# Side-chain edits in a minibinder against a YCII-related protein

The site on the YCII-related domain-containing protein of Secundilactobacillus collinoides posed a problem of mixed chemistry. A binder had to cover alanine, phenylalanine and methionine side chains while accommodating nearby lysines, glutamates and backbone groups, which are costly to remove from water without a partner.

Target sequence: MYVISMTVTKEESAALAKAHFEKHQAWFNQHIEDGHFLLVGPSKTHAMSGVIIAQAESRSALDQLISQDAYYPDIAHYDVNEFSADEVSPALSQFQGK

Starting 79-residue minibinder: SLREAIRRLYDLLERLWDAFIEVEERGEDEDSEEVERLASEILEFVEEHNSDRLRNIVQGYAFYLPLFFRAFEAYRERQ

The predicted pose of the binder on its target:
């Protein structure tokens, strides 16, 4: 499994920012629906930042998913941390929307 | 209903996008009266409904979009 920490590093014109923001939202919603993105949310600590908990068949497959984002490669930076979900709480579903 | 409130919130956010775009096209300062009015309307609407769902929508905009962050912070500083 993967933790993706993304940071928007480029400020754009309002019209261009709107177009890219809408495509970015469509991108992560698509992958929430298909199960590749298990948790998606803005960071409350780091400005211009978001966190994605993801699963994919491989790191290469994950990189393909990232490359679909409208912010890729120049508008945002993506830090990928691969980990094993060795322990999972049955309470996880209680945090949707929190 | 919550669904109607979410639709209204997205309508307000879309209008604020349009206001930002118009300010840039006219070459005006981002402190436009319309931007200030829409930012206040959004934050007051969210406060009145007191819903985590609405707050999370606004927070997502403010954290990814410097224009929204600055407009909302200007409102909060006036409070």
């Amino acid at each position: 499994m993967y933790v993706i920490s993304m940071t928007v590093t480029k400020e754009e014109s309002a019209a261009l920012a709107k177009a890219h923001f809408e495509k970015h939202q469509a991108w992560f919603n698509q992958h929430i629906e298909d199960g590749h993105f298990l948790l998606v949310g803005p960071s409350k600590t780091h400005a211009m930042s978001g966190v994605i908990i993801a699963q994919a068949e491989s790191r290469s497959a994950l990189d393909q998913l990232i490359s679909q984002d409208a912010y890729y490669p120049d508008i945002a930076h993506y830090d990928v941390n691969e980990f094993s979900a060795d322990e999972v709480s049955p309470a996880l579903s209680q945090f949707q929307g929190k | 209903s919550l669904r109607e409130a979410i639709r209204r919130l997205y309508d307000l956010l879309e209008r604020l996008w349009d206001a930002f775009i118009e300010v840039e096209e006219r070459g005006e300062d981002e402190d436009s009266e319309e931007v200030e009015r829409l930012a206040s309307e959004i934050l007051e609407f969210v406060e009145e409904h007191n819903s985590d769902r609405l707050r999370n929508i606004v927070q997502g905009y403010a954290f990814y979009l410097p224009l929204f962050f600055r407009a909302f912070e200007a409102y909060r500083e006036r409070q």

All structures and outcomes were computed predictions, and no binding was measured. Each round edited the baseline, the best design up to that point, and edits were carried forward only where stated.

## Round 1: arginine 55 to glutamate

With arginine 55 changed to glutamate, predicted binding worsened. Neither residue, in binder helix 3, made steady contact with the target. Binder Phe63 lost its backbone hydrogen bond with target Met48, suggesting that the charge reversal acted indirectly.

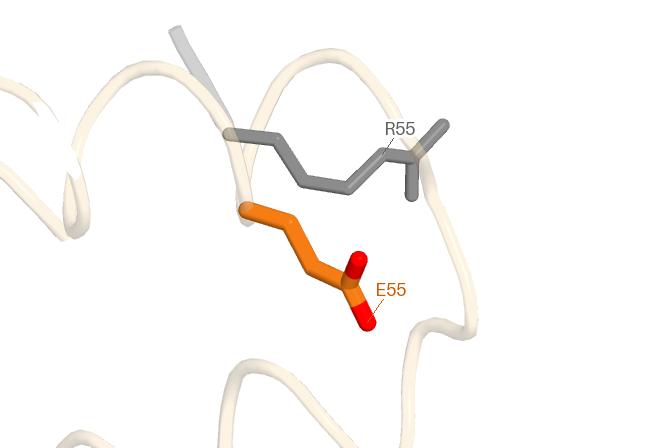
Arginine 55 (gray) to glutamate (orange), with no target residue (blue in other close-ups) near enough to draw. Only one of the repeated predictions is pictured each time, with dashes for its possible hydrogen bonds; the description keeps to bonds found in a majority of the models.

## Round 2: glutamate 14 to glycine, phenylalanine 63 to methionine

Together, these edits gave a worse predicted binder. Binder position 14 lost its salt bridge with target Lys18, while position 63 exchanged packing against target Ser43 and Lys44 for Ala47. Either could have been responsible.

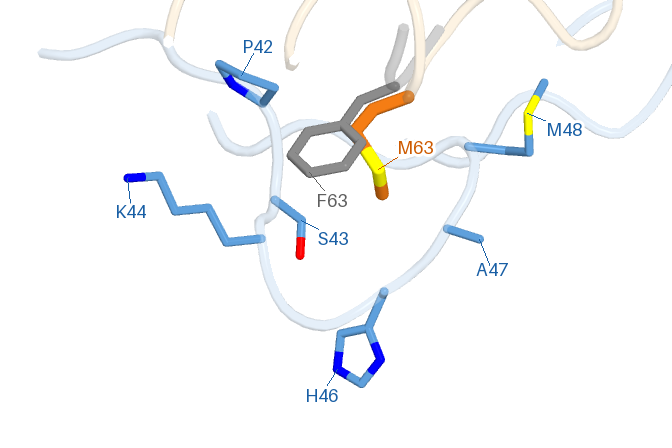
Phenylalanine 63 to methionine, beside target Ser43, Lys44, Ala47 and Met48.

## Round 3: glutamate 24 to asparagine, leucine 67 to phenylalanine

The pair amounted to a roughly neutral change in the prediction and was not kept. Binder Asn24 preserved the hydrogen bond to the backbone of target Ala14 but left Ser13, while binder Phe67 added packing against target Ala17. Loss and gain may have cancelled.

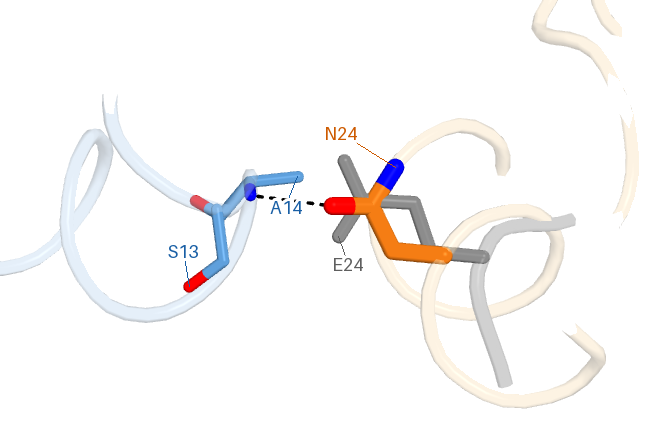
Glutamate 24 to asparagine, beside target Ser13 and Ala14.

## Round 4: tryptophan 17 to serine

The serine variant was predicted to form a far looser complex than the baseline. Trp17, in binder helix 1, had covered target Ala17, Lys18 and Phe21. Serine offers little of that nonpolar surface, and the variant could not be placed reliably.

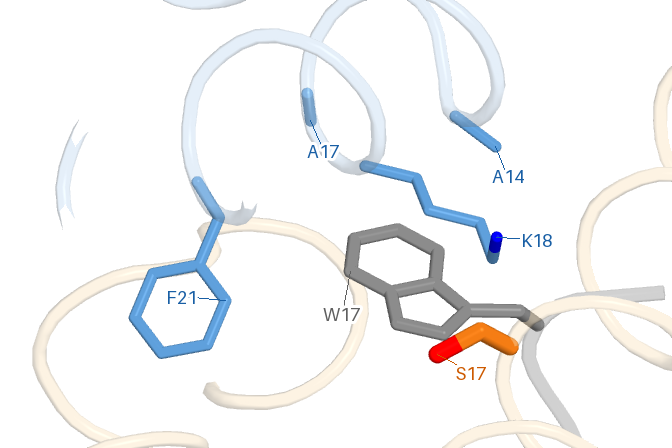
Tryptophan 17 to serine, beside target Ala17, Lys18 and Phe21.

## Round 5: tryptophan 17 to glutamate, tyrosine 64 to phenylalanine

Against the target, this variant was a far worse predicted binder than the baseline. Both original residues had touched target Phe21, and no dependable complex emerged. Round 4 made the tryptophan the likelier cause, although neither edit was isolated.

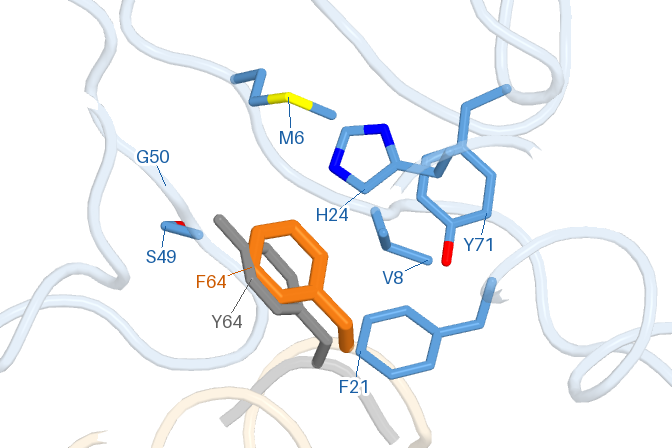
Tyrosine 64 to phenylalanine, beside target Phe21, Ser49 and Gly50.

## Round 6: tyrosine 61 to tryptophan

With tyrosine 61 changed to tryptophan, computed binding worsened. Both rings packed from binder helix 3 against target Phe21, and hydrogen bonds were gained elsewhere, so the contacts did not explain the decline.

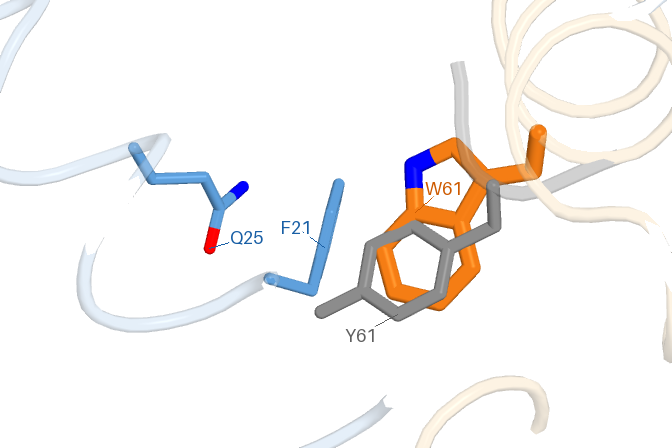
Tyrosine 61 to tryptophan, beside target Phe21 and Gln25.

## Round 7: glycine 60 to asparagine

This edit produced a worse predicted binder. Binder Gly60 had only grazed target Pro42, whereas asparagine packed against it. A polar amide may have been poorly accommodated so close to the proline ring.

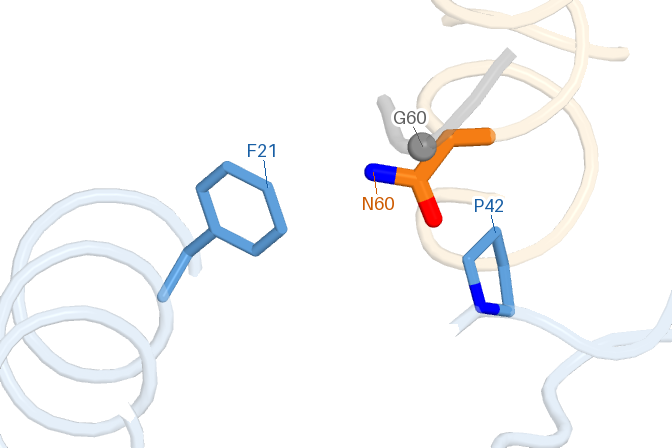
Glycine 60 to asparagine, beside target Phe21 and Pro42.

## Round 8: aspartate 18 to tyrosine, proline 66 to methionine

The combination was a large predicted setback. Binder Asp18 had formed a salt bridge with target Lys18, and binder Pro66 had rested against target Glu11 and Met48. The variant had no trustworthy binding arrangement, and the two effects could not be separated.

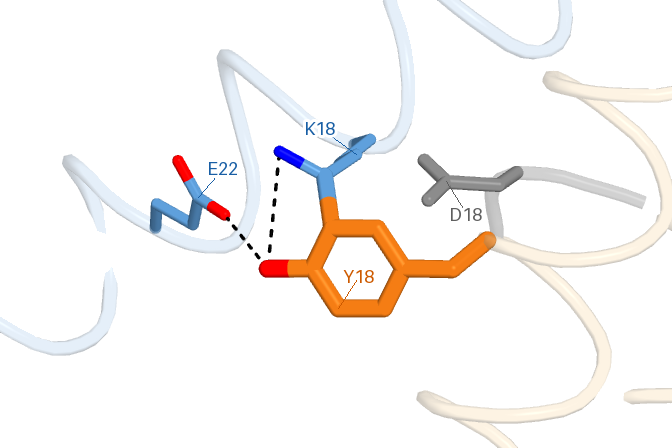
Aspartate 18 to tyrosine, beside target Lys18 and Glu22.

## Round 9: phenylalanine 20 to glycine

The glycine variant was expected to bind far less tightly than the baseline. Binder Phe20 had scarcely reached target Ala14, yet without it the binder's placement became uncertain. The ring may have supported the binder's own fold, and glycine also tends to destabilize helices.

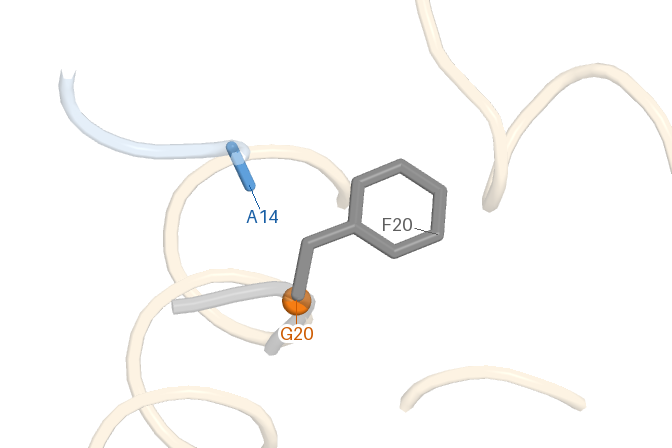
Phenylalanine 20 to glycine, beside target Ala14.

## Round 10: tyrosine 64 to leucine

Toward the target, the leucine variant was a better predicted binder and became the baseline. At the end of binder helix 3, tyrosine had touched target Phe21, Pro42, Met48, Ser49 and Gly50. Leucine retained only Phe21 and Ser49, but binder Phe63 gained a backbone hydrogen bond with target Ser49. The smaller side chain may have let the backbones fit together better.

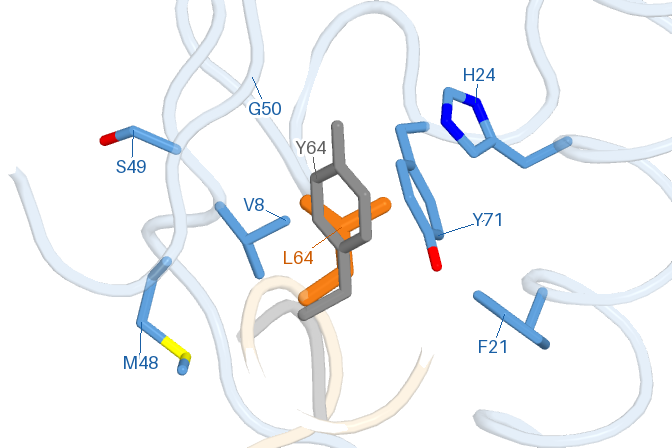
Tyrosine 64 to leucine, beside target Phe21, Met48, Ser49 and Gly50.

## Round 11: glutamine 59 to leucine

With glutamine 59 changed to leucine, modelled binding worsened. Binder Gln59 had brushed target Pro42 and Lys44, and leucine packed against both. A polar side chain perhaps suited the lysine's surroundings better.

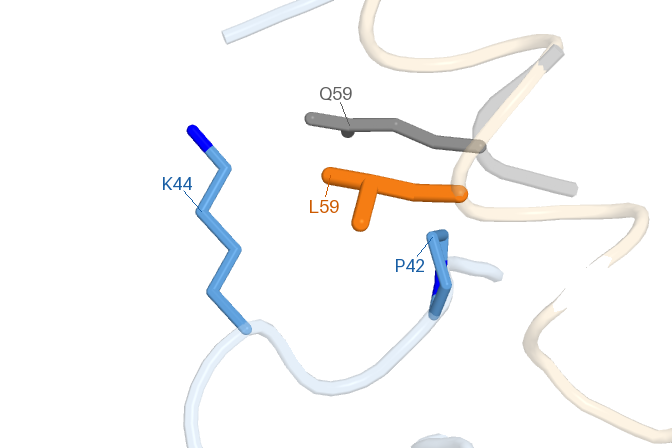
Glutamine 59 to leucine, beside target Pro42 and Lys44.

## Round 12: phenylalanine 20 to methionine

This edit yielded a far worse predicted binder. Both residues made only glancing contact with target Ala14, while binder Phe63 lost its packing against target Pro42. Since helix-compatible methionine fared badly, as glycine had, the ring's shape probably mattered within the binder.

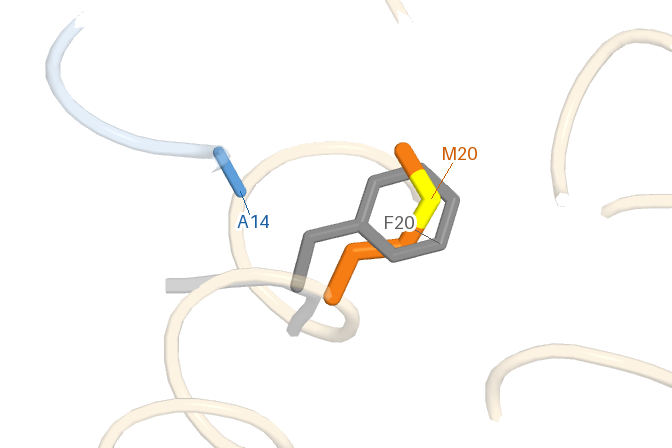
Phenylalanine 20 to methionine, beside target Ala14.

## Round 13: asparagine 56 to aspartate

The edit was a setback in the prediction. Binder position 56 traded a hydrogen bond to the backbone of target Gly97 for a salt bridge with target Lys44. Binder Phe63 lost its hydrogen bond with target Ser49, and binder Leu64 left target Phe21, suggesting that the new pairing shifted helix 3.

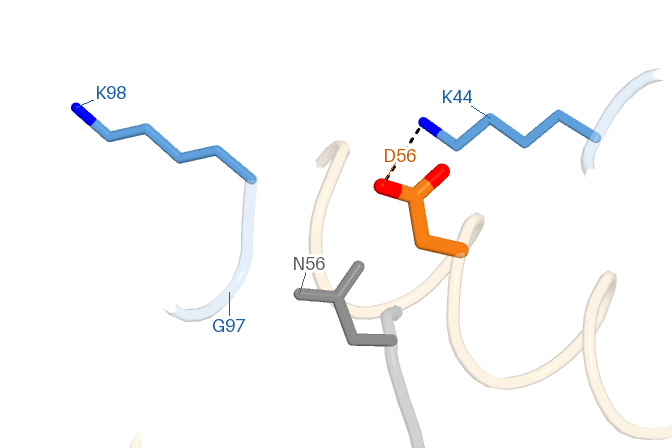
Asparagine 56 to aspartate, beside target Lys44, Gly97 and Lys98.

## Round 14: tryptophan 17 to arginine

The arginine variant's complex was predicted to be far weaker than the baseline's. No reliable arrangement replaced the packing against target Ala17, Lys18 and Phe21. Like serine and glutamate, arginine lacks the broad aromatic face that this patch appeared to favor.

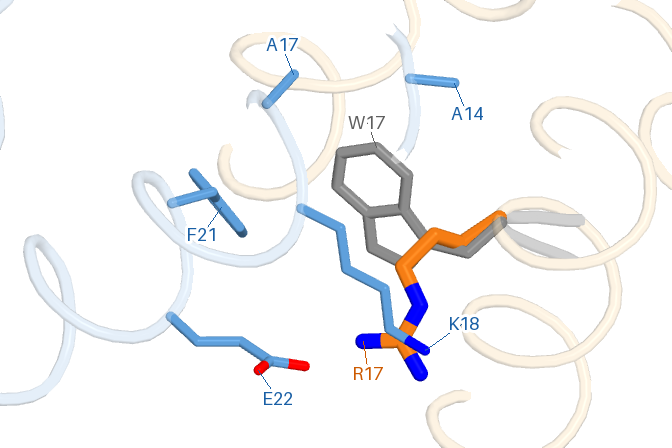
Tryptophan 17 to arginine, laid onto the earlier design's pose, beside target Ala17, Lys18 and Phe21.

## Round 15: phenylalanine 63 to isoleucine

For this target, the isoleucine variant was a better predicted binder and replaced the baseline. Binder Ile63 kept the packing against target Pro42 and the backbone hydrogen bond with Met48, though not that with Ser49. Binder Gln59 now packed against target Lys44, so the compact, branched side chain may have seated helix 3 better.

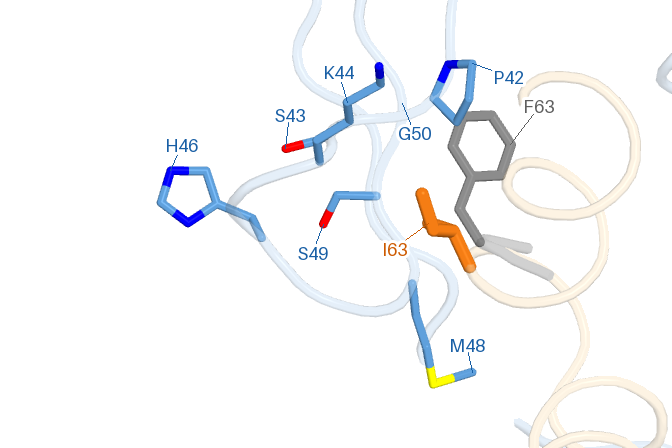
Phenylalanine 63 to isoleucine, beside target Pro42, Lys44, Met48 and Ser49.

## Round 16: leucine 64 to glutamine, leucine 65 to methionine

With both edits, predicted binding worsened greatly. Binder position 64 abandoned target Phe21 and Ser49 for Pro42, while binder loop position 65 stayed against target Phe21. An amide in largely nonpolar surroundings was a plausible cause, but it was not tested alone.

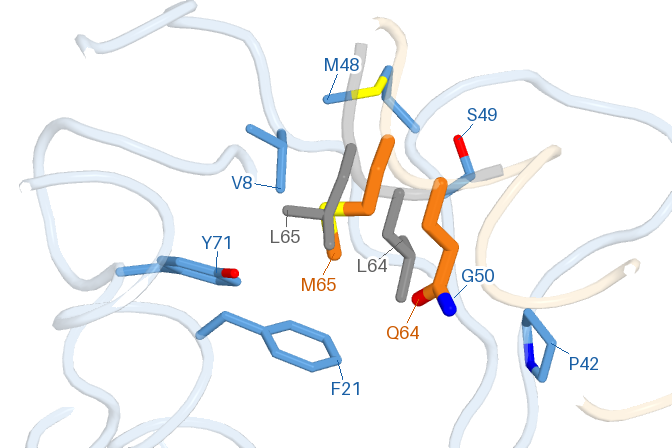
Leucine 64 to glutamine and leucine 65 to methionine, beside target Phe21, Pro42 and Ser49.

## Round 17: alanine 62 to methionine, phenylalanine 69 to arginine

These edits gave a better predicted binder, and both entered the baseline. Neither position contacted the target steadily before or after, although binder Ile21 gained packing against target Lys18. The benefit was presumably indirect and could not be assigned to either edit.

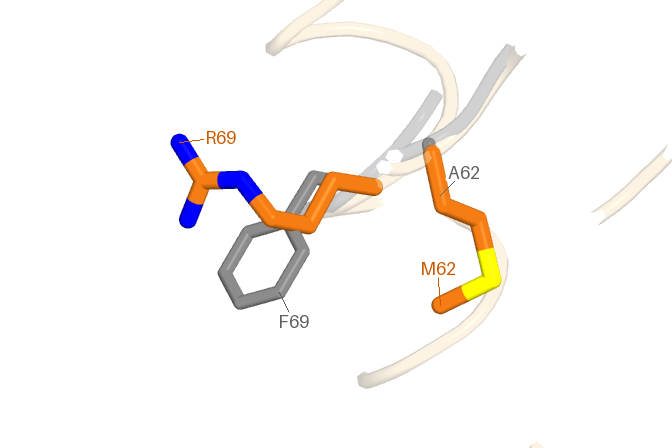
Alanine 62 to methionine and phenylalanine 69 to arginine, with no target residue near enough to draw.

## Round 18: leucine 67 to glutamine

The edit was a computed setback. Leu67, in binder helix 4, had packed against target Ala14, whereas glutamine merely skimmed target Glu11 and Ala14. Binder Ile21 also lost its contact with target Lys18. The alanine's methyl group probably preferred a nonpolar partner, consistent with round 3.

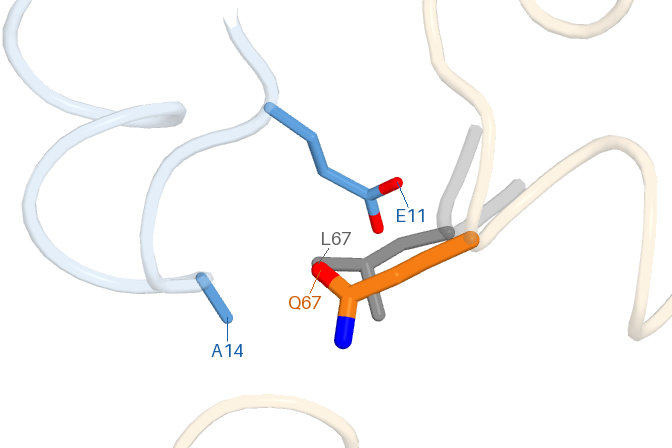
Leucine 67 to glutamine, beside target Glu11 and Ala14.

## Round 19: proline 66 to alanine

The alanine variant was predicted to bind far less tightly than the baseline. Binder Pro66 had packed against target Glu11 and Met48, and without it no credible complex emerged, as in round 8. Its rigid ring may have both supplied packing and fixed the start of helix 4.

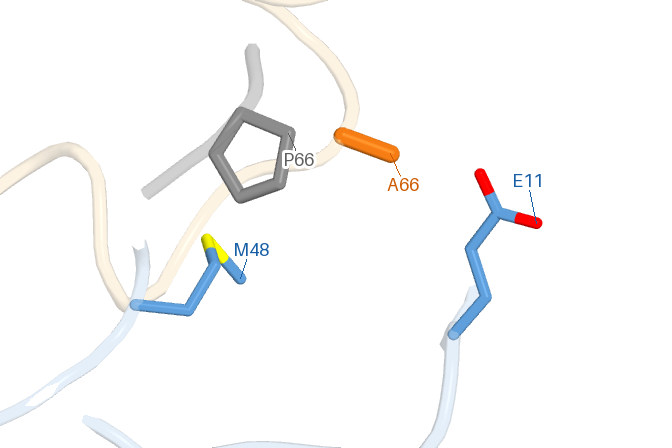
Proline 66 to alanine, beside target Glu11 and Met48.

## The final design and what the predictions favored

The best design was that of round 17, which had a confidently modelled interface and was predicted to be far better than the start. It combined tyrosine 64 to leucine, phenylalanine 63 to isoleucine, alanine 62 to methionine and phenylalanine 69 to arginine.

Final sequence: SLREAIRRLYDLLERLWDAFIEVEERGEDEDSEEVERLASEILEFVEEHNSDRLRNIVQGYMILLPLFRRAFEAYRERQ

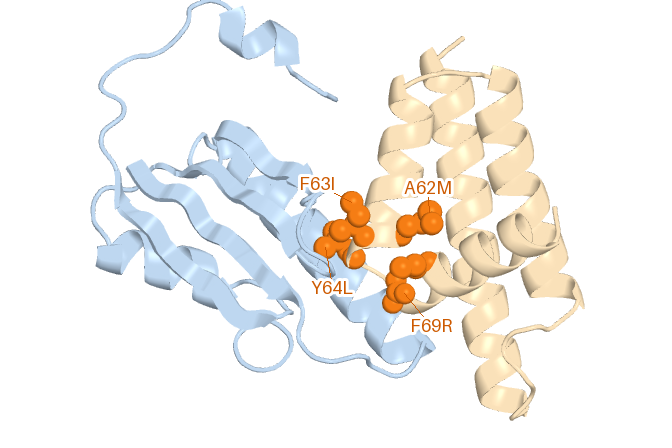
The final complex, with the target pale blue, the binder pale orange and side chains differing from the start as orange spheres.

The predictions favored a binder with a broad aromatic Trp17 over target Ala17, Lys18 and Phe21, a rigid Pro66 against target Glu11 and Met48, and Phe20 as probable internal support. They preferred aliphatic side chains to the original rings at binder positions 63 and 64, beside target Pro42 and Ser49, with the backbone hydrogen bond to target Met48 preserved. Binder Tyr61 and Leu65 covered target Phe21, and nonpolar Ile21 and Leu67 of the binder covered target Ala14. Salt bridges joined binder Glu14 and Asp18 to target Lys18, and binder Arg70 to target Glu11, although none was tested alone.

The predictions disfavored replacing binder Trp17, Phe20 or Pro66, enlarging Gly60 or Tyr61, and placing acids at 55 or 56, leucine at 59, or glutamine at 67 and possibly 64. Added contacts were a poor guide by themselves: a hydrogen bond from binder Trp17 to the backbone of target Ala14 appeared repeatedly in variants predicted to bind worse.